The target is the catalytic subunit of molybdopterin synthase from Bacteroidota, an enzyme of molybdenum cofactor biosynthesis. The site comprises its N-terminal strand, neighbouring strands and the flanking helices. The binder is a nanobody (VHH), numbered sequentially along the chain shown rather than by an antibody scheme.

Target sequence: MIHIDLTDQPIDVAAALRTVEDDGAGAINTFIGAVRNKSTGRPVVRLEYEAYDSMALHQLRKVAEQAVEQWPMLKKVTVIHRKGTLYIGDVAVVVAVSTPHRAESFAACQYIIDTLKQVVTIWKKEFYEDGDVWVAAHP

Starting nanobody: QVQLVESGGGLVQPRGSLRLSCAASGFTVTSGFMSWYRQAPGKEREMVSTISPSLGITNYSDSVKGRFTISRDNAKNTVYLHMNSLKPEDTAVYYCNAEGVRGNPWGQGTQVTVSS

A model of the two together, with the target as the first chain:
């Protein structure tokens, strides 16, 4: 089971973890990506994440499908990315996976976050206190 | 407390249509991933369709793509499964499920029978 969402609302991490619960899963692993107070050496006031929704959703799903192909014992996979305006400490992305045993949960979780950062077209804009804006070339 | 109640199942002819309903109480249908599963006799329960909480992103199993449509009515707090072009292999008990909601509740199921 693969759960993909792109949201402009705060991510409920506890709810995301519940989506991967399964009676046959002895392990749940998660990556929680949060907005840090510093990027490129300058203090960040806020971030904006922008996406073409249909493209980003397709790419997120494809990454999760590739993980299931590599780890067929995966029970459930959830990937939720936030878009819009985020402040320091806000959760930008949650990856959660469930597996029968722990080793695969670590491997699959890491694969998903590493791959989505490479391939998913969700752009980050950083806003500084003086009004300057920096746009990342990719996520 | 949190509860899901399915309805709308029944006997239908091949190539016929049916609409299932899943009424939720104790939470809003936009609070979690709302899904339809089905279980045929002697088989494992399988996912049929899901709709995401925020943007209402729908997904379908390959066996039902193009024939089934999931939708939700937030005002009635209800999720629907519109089933078209029904086949005998669609015969199953259909369950509604909410994931990410407290308890990840299941409905008790509604029987769909497609006659040969």
């Amino acid at each position: 089971m693969i759960h993909i969402d792109l949201t402009d609302q705060p991510i409920d991490v506890a709810a995301a973890l519940r989506t991967v619960e399964d009676d046959g899963a002895g392990a749940i692993n998660t990556f929680i990506g949060a907005v840090r107070n510093k990027s490129t050496g300058r203090p960040v006031v806020r971030l904006e994440y922008e996406a073409y929704d249909s493209m980003a959703l397709h790419q997120l799903r494809k990454v999760a499908e590739q993980a299931v192909e590599q780890w067929p014992m995966l029970k459930k996979v959830t990937v939720i990315h936030r878009k819009g305006t985020l402040y320091i400490g806000d959760v930008a992305v949650v990856v959660a996976v469930s597996t029968p045993h722990r080793a695969e949960s670590f491997a699959a979780c890491q694969y998903i976050i590493d791959t989505l950062k490479q391939v998913v077209t969700i752009w980050k804009k950083e806003f500084y206190e003086d009004g300057d804006v920096w746009v990342a070339a990719h996520p | 407390q949190v509860q899901l109640v399915e309805s709308g199942g029944g006997l239908v002819q091949p190539r016929g249509s049916l609409r299932l309903s899943c009424a939720a109480s104790g939470f809003t249908v936009t609070s979690g991933f709302m899904s339809w599963y089905r279980q045929a006799p002697g088989k494992e329960r399988e996912m049929v369709s899901t709709i995401s909480p925020s943007l209402g992103i729908t997904n379908y199993s390959d066996s039902v793509k193009g024939r089934f449509t999931i939708s939700r009515d937030n005002a009635k707090n209800t999720v629907y499964l519109h089933m078209n072009s029904l086949k005998p292999e669609d015969t199953a008990v259909y369950y509604c499920n909410a994931e990410g909601v407290r308890g990840n509740p299941w409905g008790q199921g509604t029987q769909v029978t497609v006659s040969s």

All structures are predictions, and the effect of each substitution is inferred from a model's score for the interface, with nothing measured. In the starting complex, CDR2 lies along the target's N-terminal strand and reaches a helix, CDR1 and the framework also touch that strand, and CDR3 meets a second helix. Each variant is made from and compared with the baseline, the best design up to that point.

## Variant 1: P53Q

P53Q replaces a CDR2 proline that rests against target D5. The variant is inferior by the score. The model cannot place it with confidence, possibly because the proline ring holds the loop in a shape suited to the strand.

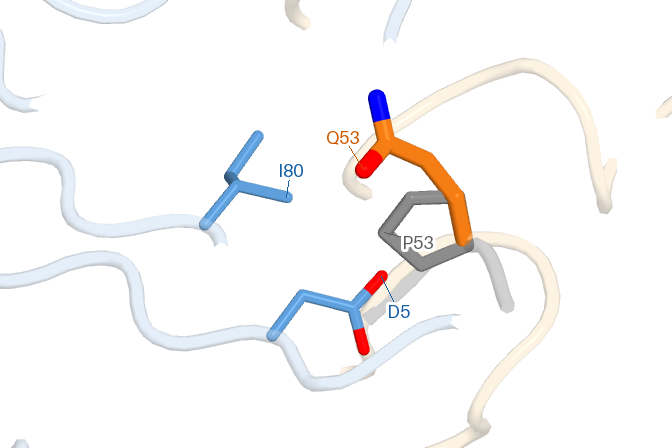
P53Q near target D5 and I80, overlaid on the baseline pose, with the old side chain gray, the new one orange and target residues blue. The close-ups each come from a single predicted structure, whose polar contacts are dashed; some don't hold up in repeat predictions, and the text doesn't count them.

## Variant 2: S52R

S52 in CDR2 lies against target D5 and hydrogen-bonds to it. S52R proves far inferior and yields no reliable complex. Arginine could in principle pair with aspartate, but it is probably too long for a position so close to the strand.

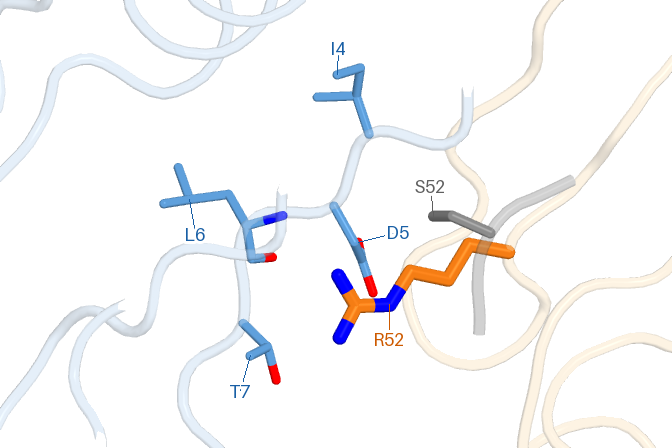
S52R overlaid on the baseline pose, with target I4, D5, L6 and T7.

## Variant 3: L55S

L55S puts a small polar residue in place of a CDR2 leucine that contacts target L6. By the score, it is far superior and becomes the baseline. S55 hydrogen-bonds to target D5 through both backbone and side chain, and touches target L57. With binder S52 and S54 already bonded to D5, the extra hydroxyl likely completes a polar cradle for the aspartate that leucine cannot supply.

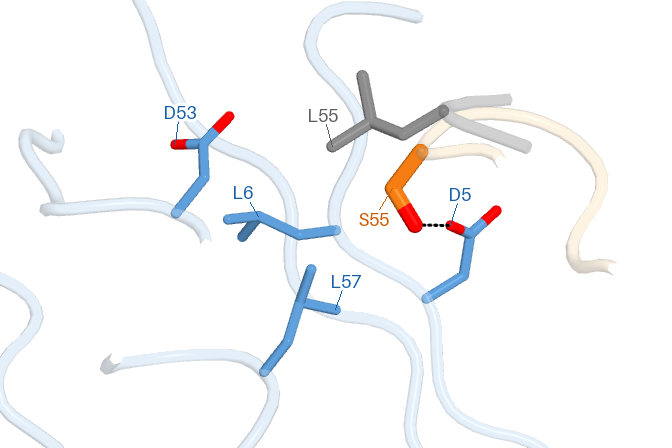
L55S with target D5, L6, D53 and L57.

## Variant 4: N104W

In CDR3, N104 leans on target R18 and hydrogen-bonds to its backbone. N104W scores as inferior. The tryptophan finds no stable partner, and contacts shift elsewhere: binder F33, for example, gains target I80 but loses D5 and T19. The amide probably provides an anchor that the bulky ring cannot reproduce.

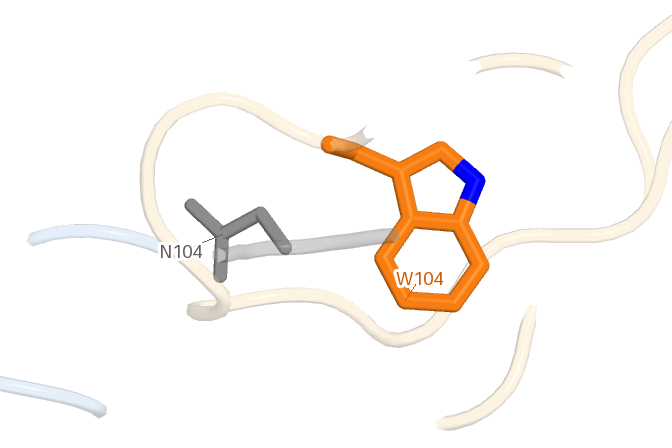
N104W with the old binder overlaid on the new pose and no target residue close enough to draw.

## Variant 5: G100P

G100P stiffens CDR3 at a glycine whose backbone hydrogen-bonds to target R18. The result is inferior to the baseline. P100 keeps that bond, but binder N104 loses its own bond to R18, and binder N59 leaves target R61. Despite some new contacts along the strand, the ring seems to disturb the close approach of CDR3 to the helix.

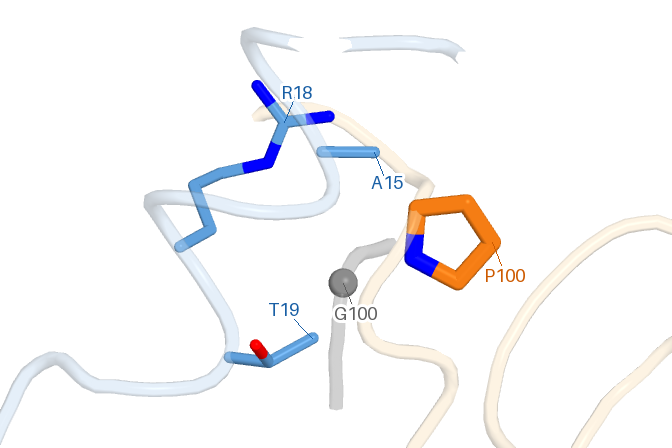
G100P with target A15, R18 and T19.

## Variant 6: F33S

F33 in CDR1 covers target H3, I4, D5 and T19, and F33S removes its ring. The score rates this variant far inferior. No dependable pose emerges, suggesting that the broad side chain bridging strand and helix is central to the interface.

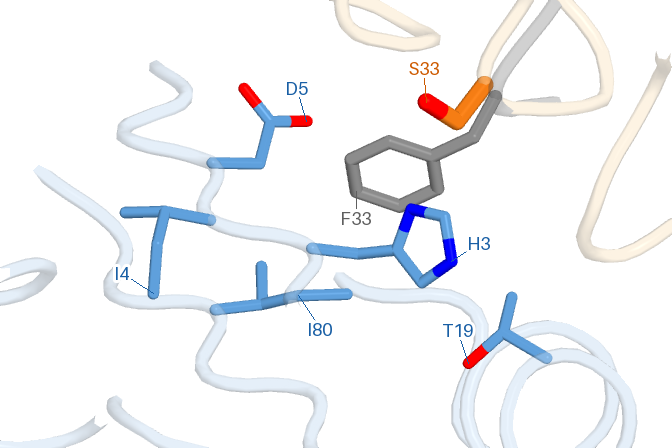
F33S with target H3, I4, D5, T19 and I80.

## Variant 7: S54R

S54R alters a CDR2 serine that bonds to target D5 through its backbone and also touches and bonds to target T7. This variant is inferior. R54 reaches target Q9 instead. Binder S55 picks up a bond to T7 but loses its backbone bond to D5, and binder P53 separates from D5. The long side chain appears to loosen the loop's hold on the aspartate.

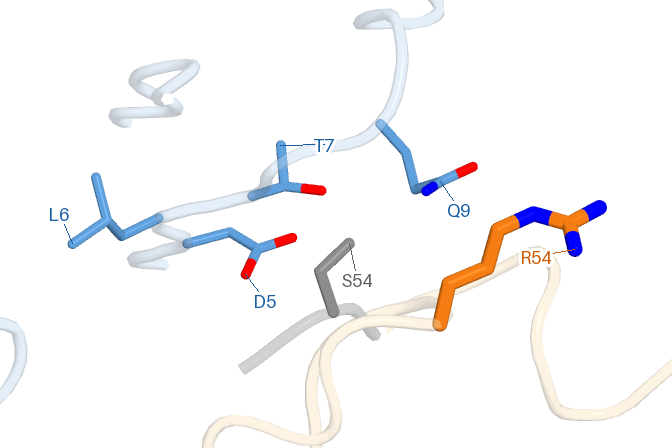
S54R with target D5, L6, T7 and Q9.

## Variant 8: E99W

E99 in CDR3 forms a salt bridge with target K76, hydrogen-bonds to target H3 and touches target T19. E99W is superior by the score and is carried forward alongside L55S. The tryptophan lies against the same residues, while binder Y37 gains target M1 and binder N104 adds a hydrogen bond to target E21. Broad packing over the histidine ring and lysine chain apparently outweighs the lost polar interactions.

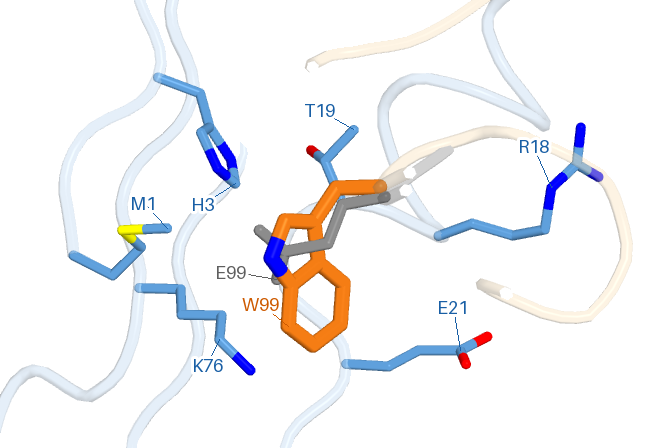
E99W with target M1, H3, R18, T19, E21 and K76.

## Variant 9: N104I

N104I introduces a branched hydrophobic residue where asparagine touches target R18 and now bonds to both its backbone and target E21. The outcome is far inferior, and the binder's placement becomes uncertain. Isoleucine's side chain can make neither bond, which, together with N104W, points to a need for a compact polar group.

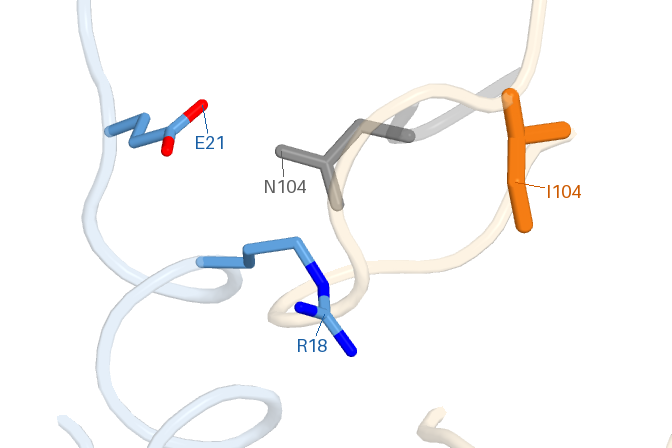
N104I overlaid on the baseline pose, with target R18 and E21.

## Variant 10: I57T

Binder I57 in CDR2 contacts target L57, and I57T makes it smaller and more polar. The score is essentially unchanged, so isoleucine stays. T57 only grazes the leucine, binder N59 loses a hydrogen bond to target R61, and binder S52 switches its bond from target D5 to the I4 backbone. The isoleucine's limited contact seems to contribute little.

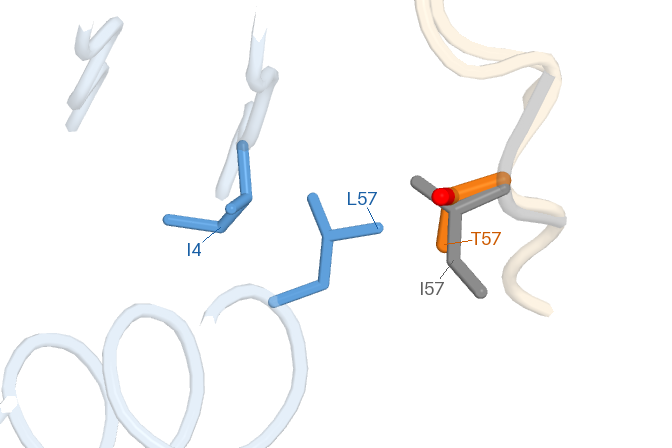
I57T with target I4 and L57.

## Variant 11: N59D

N59D places a negative charge on a CDR2 residue that touches and hydrogen-bonds to target R61. The variant is comparable to the baseline and is not retained. D59 does form a salt bridge with R61, but the added attraction may be offset by the cost of shedding water from the charges.

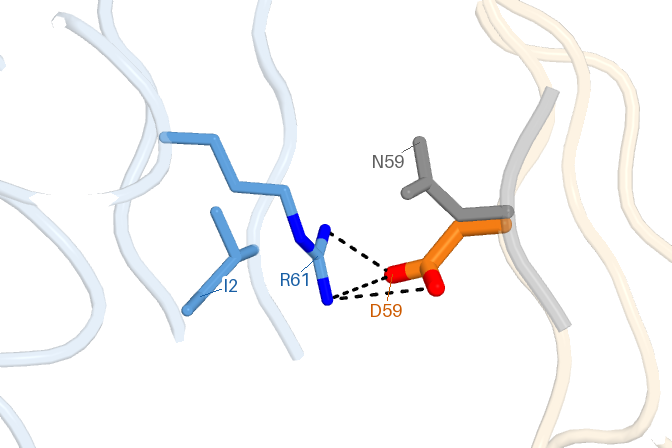
N59D with target I2 and R61.

## Variant 12: P53G

P53G removes the proline ring that sits against target D5. By the score, the variant is far inferior, with no convincing binding pose. Since glutamine and glycine are both more flexible and both unfavourable here, the loop probably depends on proline's rigidity.

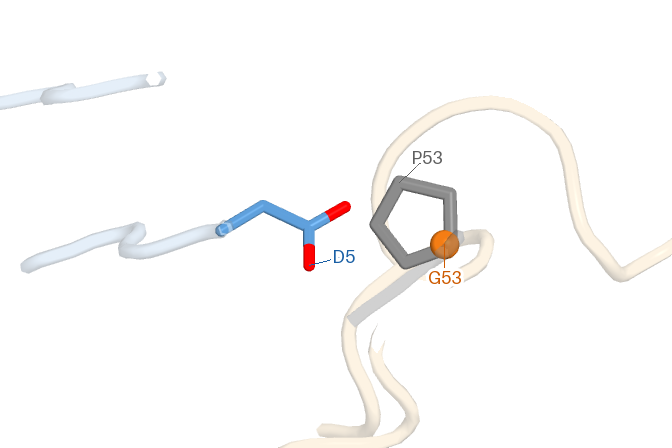
P53G overlaid on the baseline pose, with target D5.

## Variant 13: I57F

I57F sets an aromatic ring in place of the binder isoleucine that touches target L57. It scores as superior and joins L55S and E99W in the baseline. F57 spans target I4, L57, H58 and R61. Binder F33 also gains target I80, and the hydrogen bond from binder S52 moves from target D5 to the I4 backbone. The ring likely fills a space between strand and helix that isoleucine and threonine leave open.

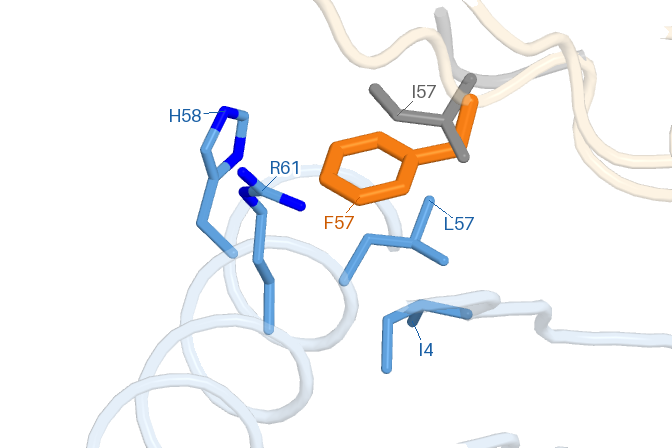
I57F with target I4, L57, H58 and R61.

## Variant 14: G100T

G100T adds a branched side chain at the glycine whose backbone bonds to target R18. This substitution is far inferior, and the model no longer settles on a complex. There may be too little room for threonine between CDR3 and the target helix.

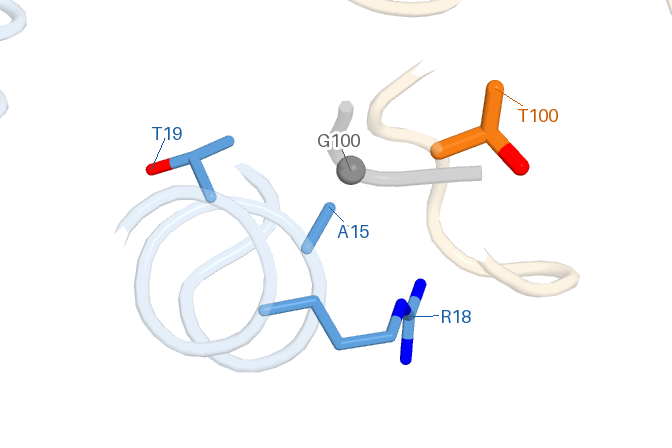
G100T overlaid on the baseline pose, with target A15, R18 and T19.

## Variant 15: G100D

G100D puts an acid at the same glycine, next to its backbone bond with target R18. The score again marks the variant as far inferior. No trustworthy pose results, despite the nearby positive charge. Proline, threonine and aspartate all fare worse than glycine, suggesting that the absence of a side chain is what suits this position.

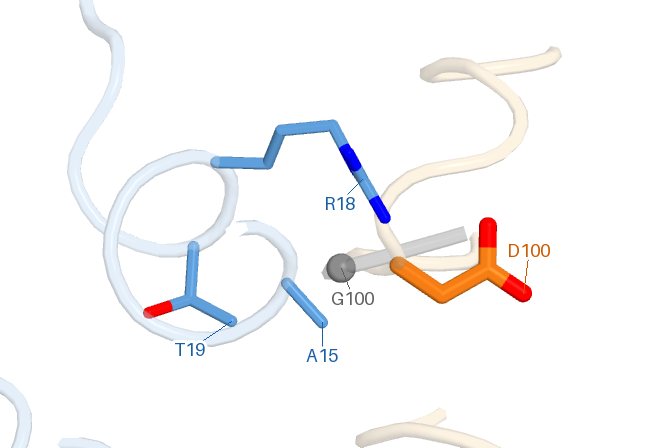
G100D overlaid on the baseline pose, with target A15, R18 and T19.

## Variant 16: F57W

F57W enlarges the binder ring that covers target I4, L57, H58 and R61. The two designs are about equal by the score, and phenylalanine is kept. W57 meets the same residues, while binder F33 loses target I80. A phenyl ring appears sufficient to cover this patch.

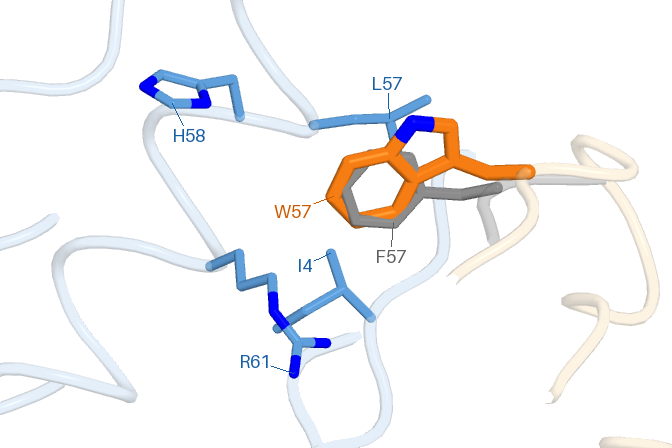
F57W with target I4, L57, H58 and R61.

## Variant 17: F33Q

F33Q substitutes a flexible amide for the ring that contacts target H3, I4, D5, T19 and I80. The variant is far inferior and cannot be positioned reliably. Glutamine is longer than serine yet does not rescue the interface, so a broad hydrophobic face is probably required.

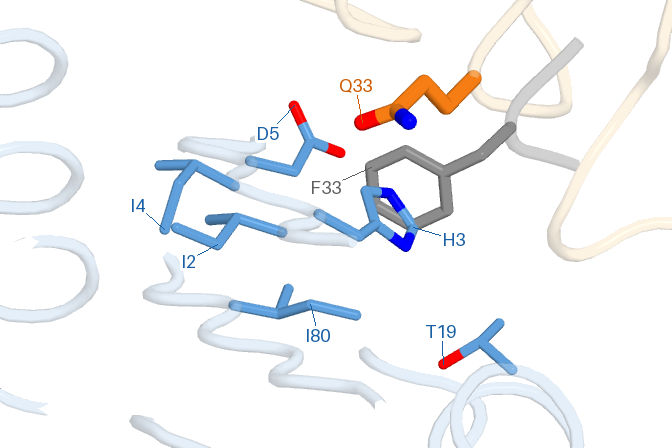
F33Q with target I2, H3, I4, D5, T19 and I80.

## Variant 18: T50G

T50 in CDR2 rests on target M1, and T50G removes its side chain. The score places this variant far below the baseline, with no well-defined complex. That small contact hardly explains so large an effect; threonine may also support the nanobody's own strand.

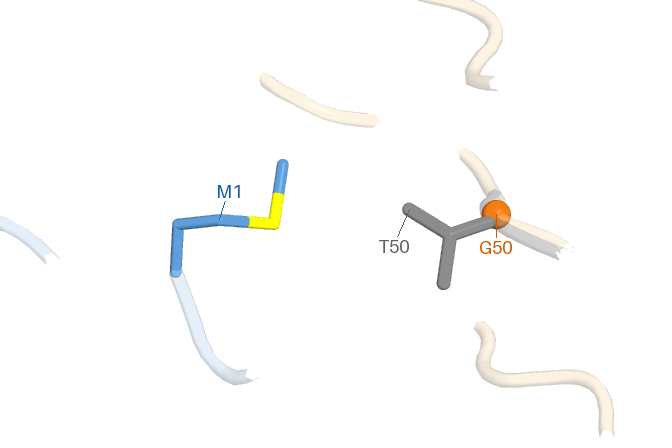
T50G overlaid on the baseline pose, with target M1.

## Overall best design and what the target favours

The best design is L55S/I57F/E99W. It is far superior to the starting nanobody by the score, and its interface is predicted with confidence.

Final nanobody: QVQLVESGGGLVQPRGSLRLSCAASGFTVTSGFMSWYRQAPGKEREMVSTISPSSGFTNYSDSVKGRFTISRDNAKNTVYLHMNSLKPEDTAVYYCNAWGVRGNPWGQGTQVTVSS

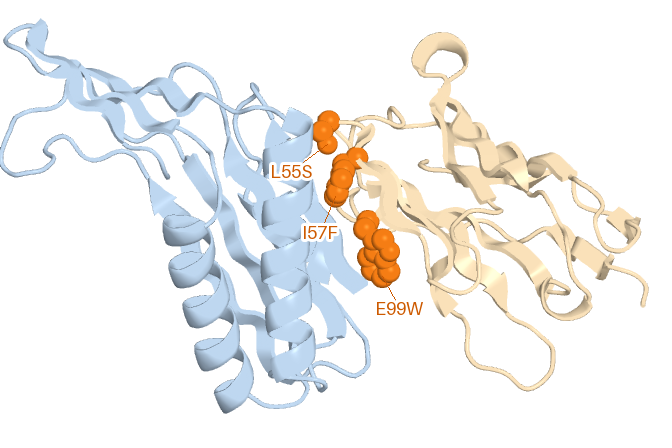
The final complex, with the target pale blue, the binder pale orange and the side chains that differ from the start as orange spheres.

Along the target's N-terminal strand, the predictions favour a compact, polar CDR2. Binder S52, S54 and S55 supply hydrogen bonds to target I4, D5 and T7, with P53 probably holding the loop in shape. Binder T50, beside target M1, is best preserved.

Aromatic side chains are favoured around this polar core: binder F33 over target H3, I4, D5, T19 and I80, binder W99 against target H3, T19 and K76, and phenylalanine or tryptophan at binder position 57 against target I4, L57, H58 and R61. At the helix bearing target R18, the predictions prefer glycine at binder position 100 and asparagine at 104, which also reaches target E21.

The modelled interface gains little from charge pairing, since a new salt bridge to target R61 is neutral and the one to target K76 is dispensable. In the binder, the predictions argue against arginine at 52 or 54, flexible residues at 53, polar replacements for F33, glycine at 50, side chains at 100 and hydrophobic residues at 104.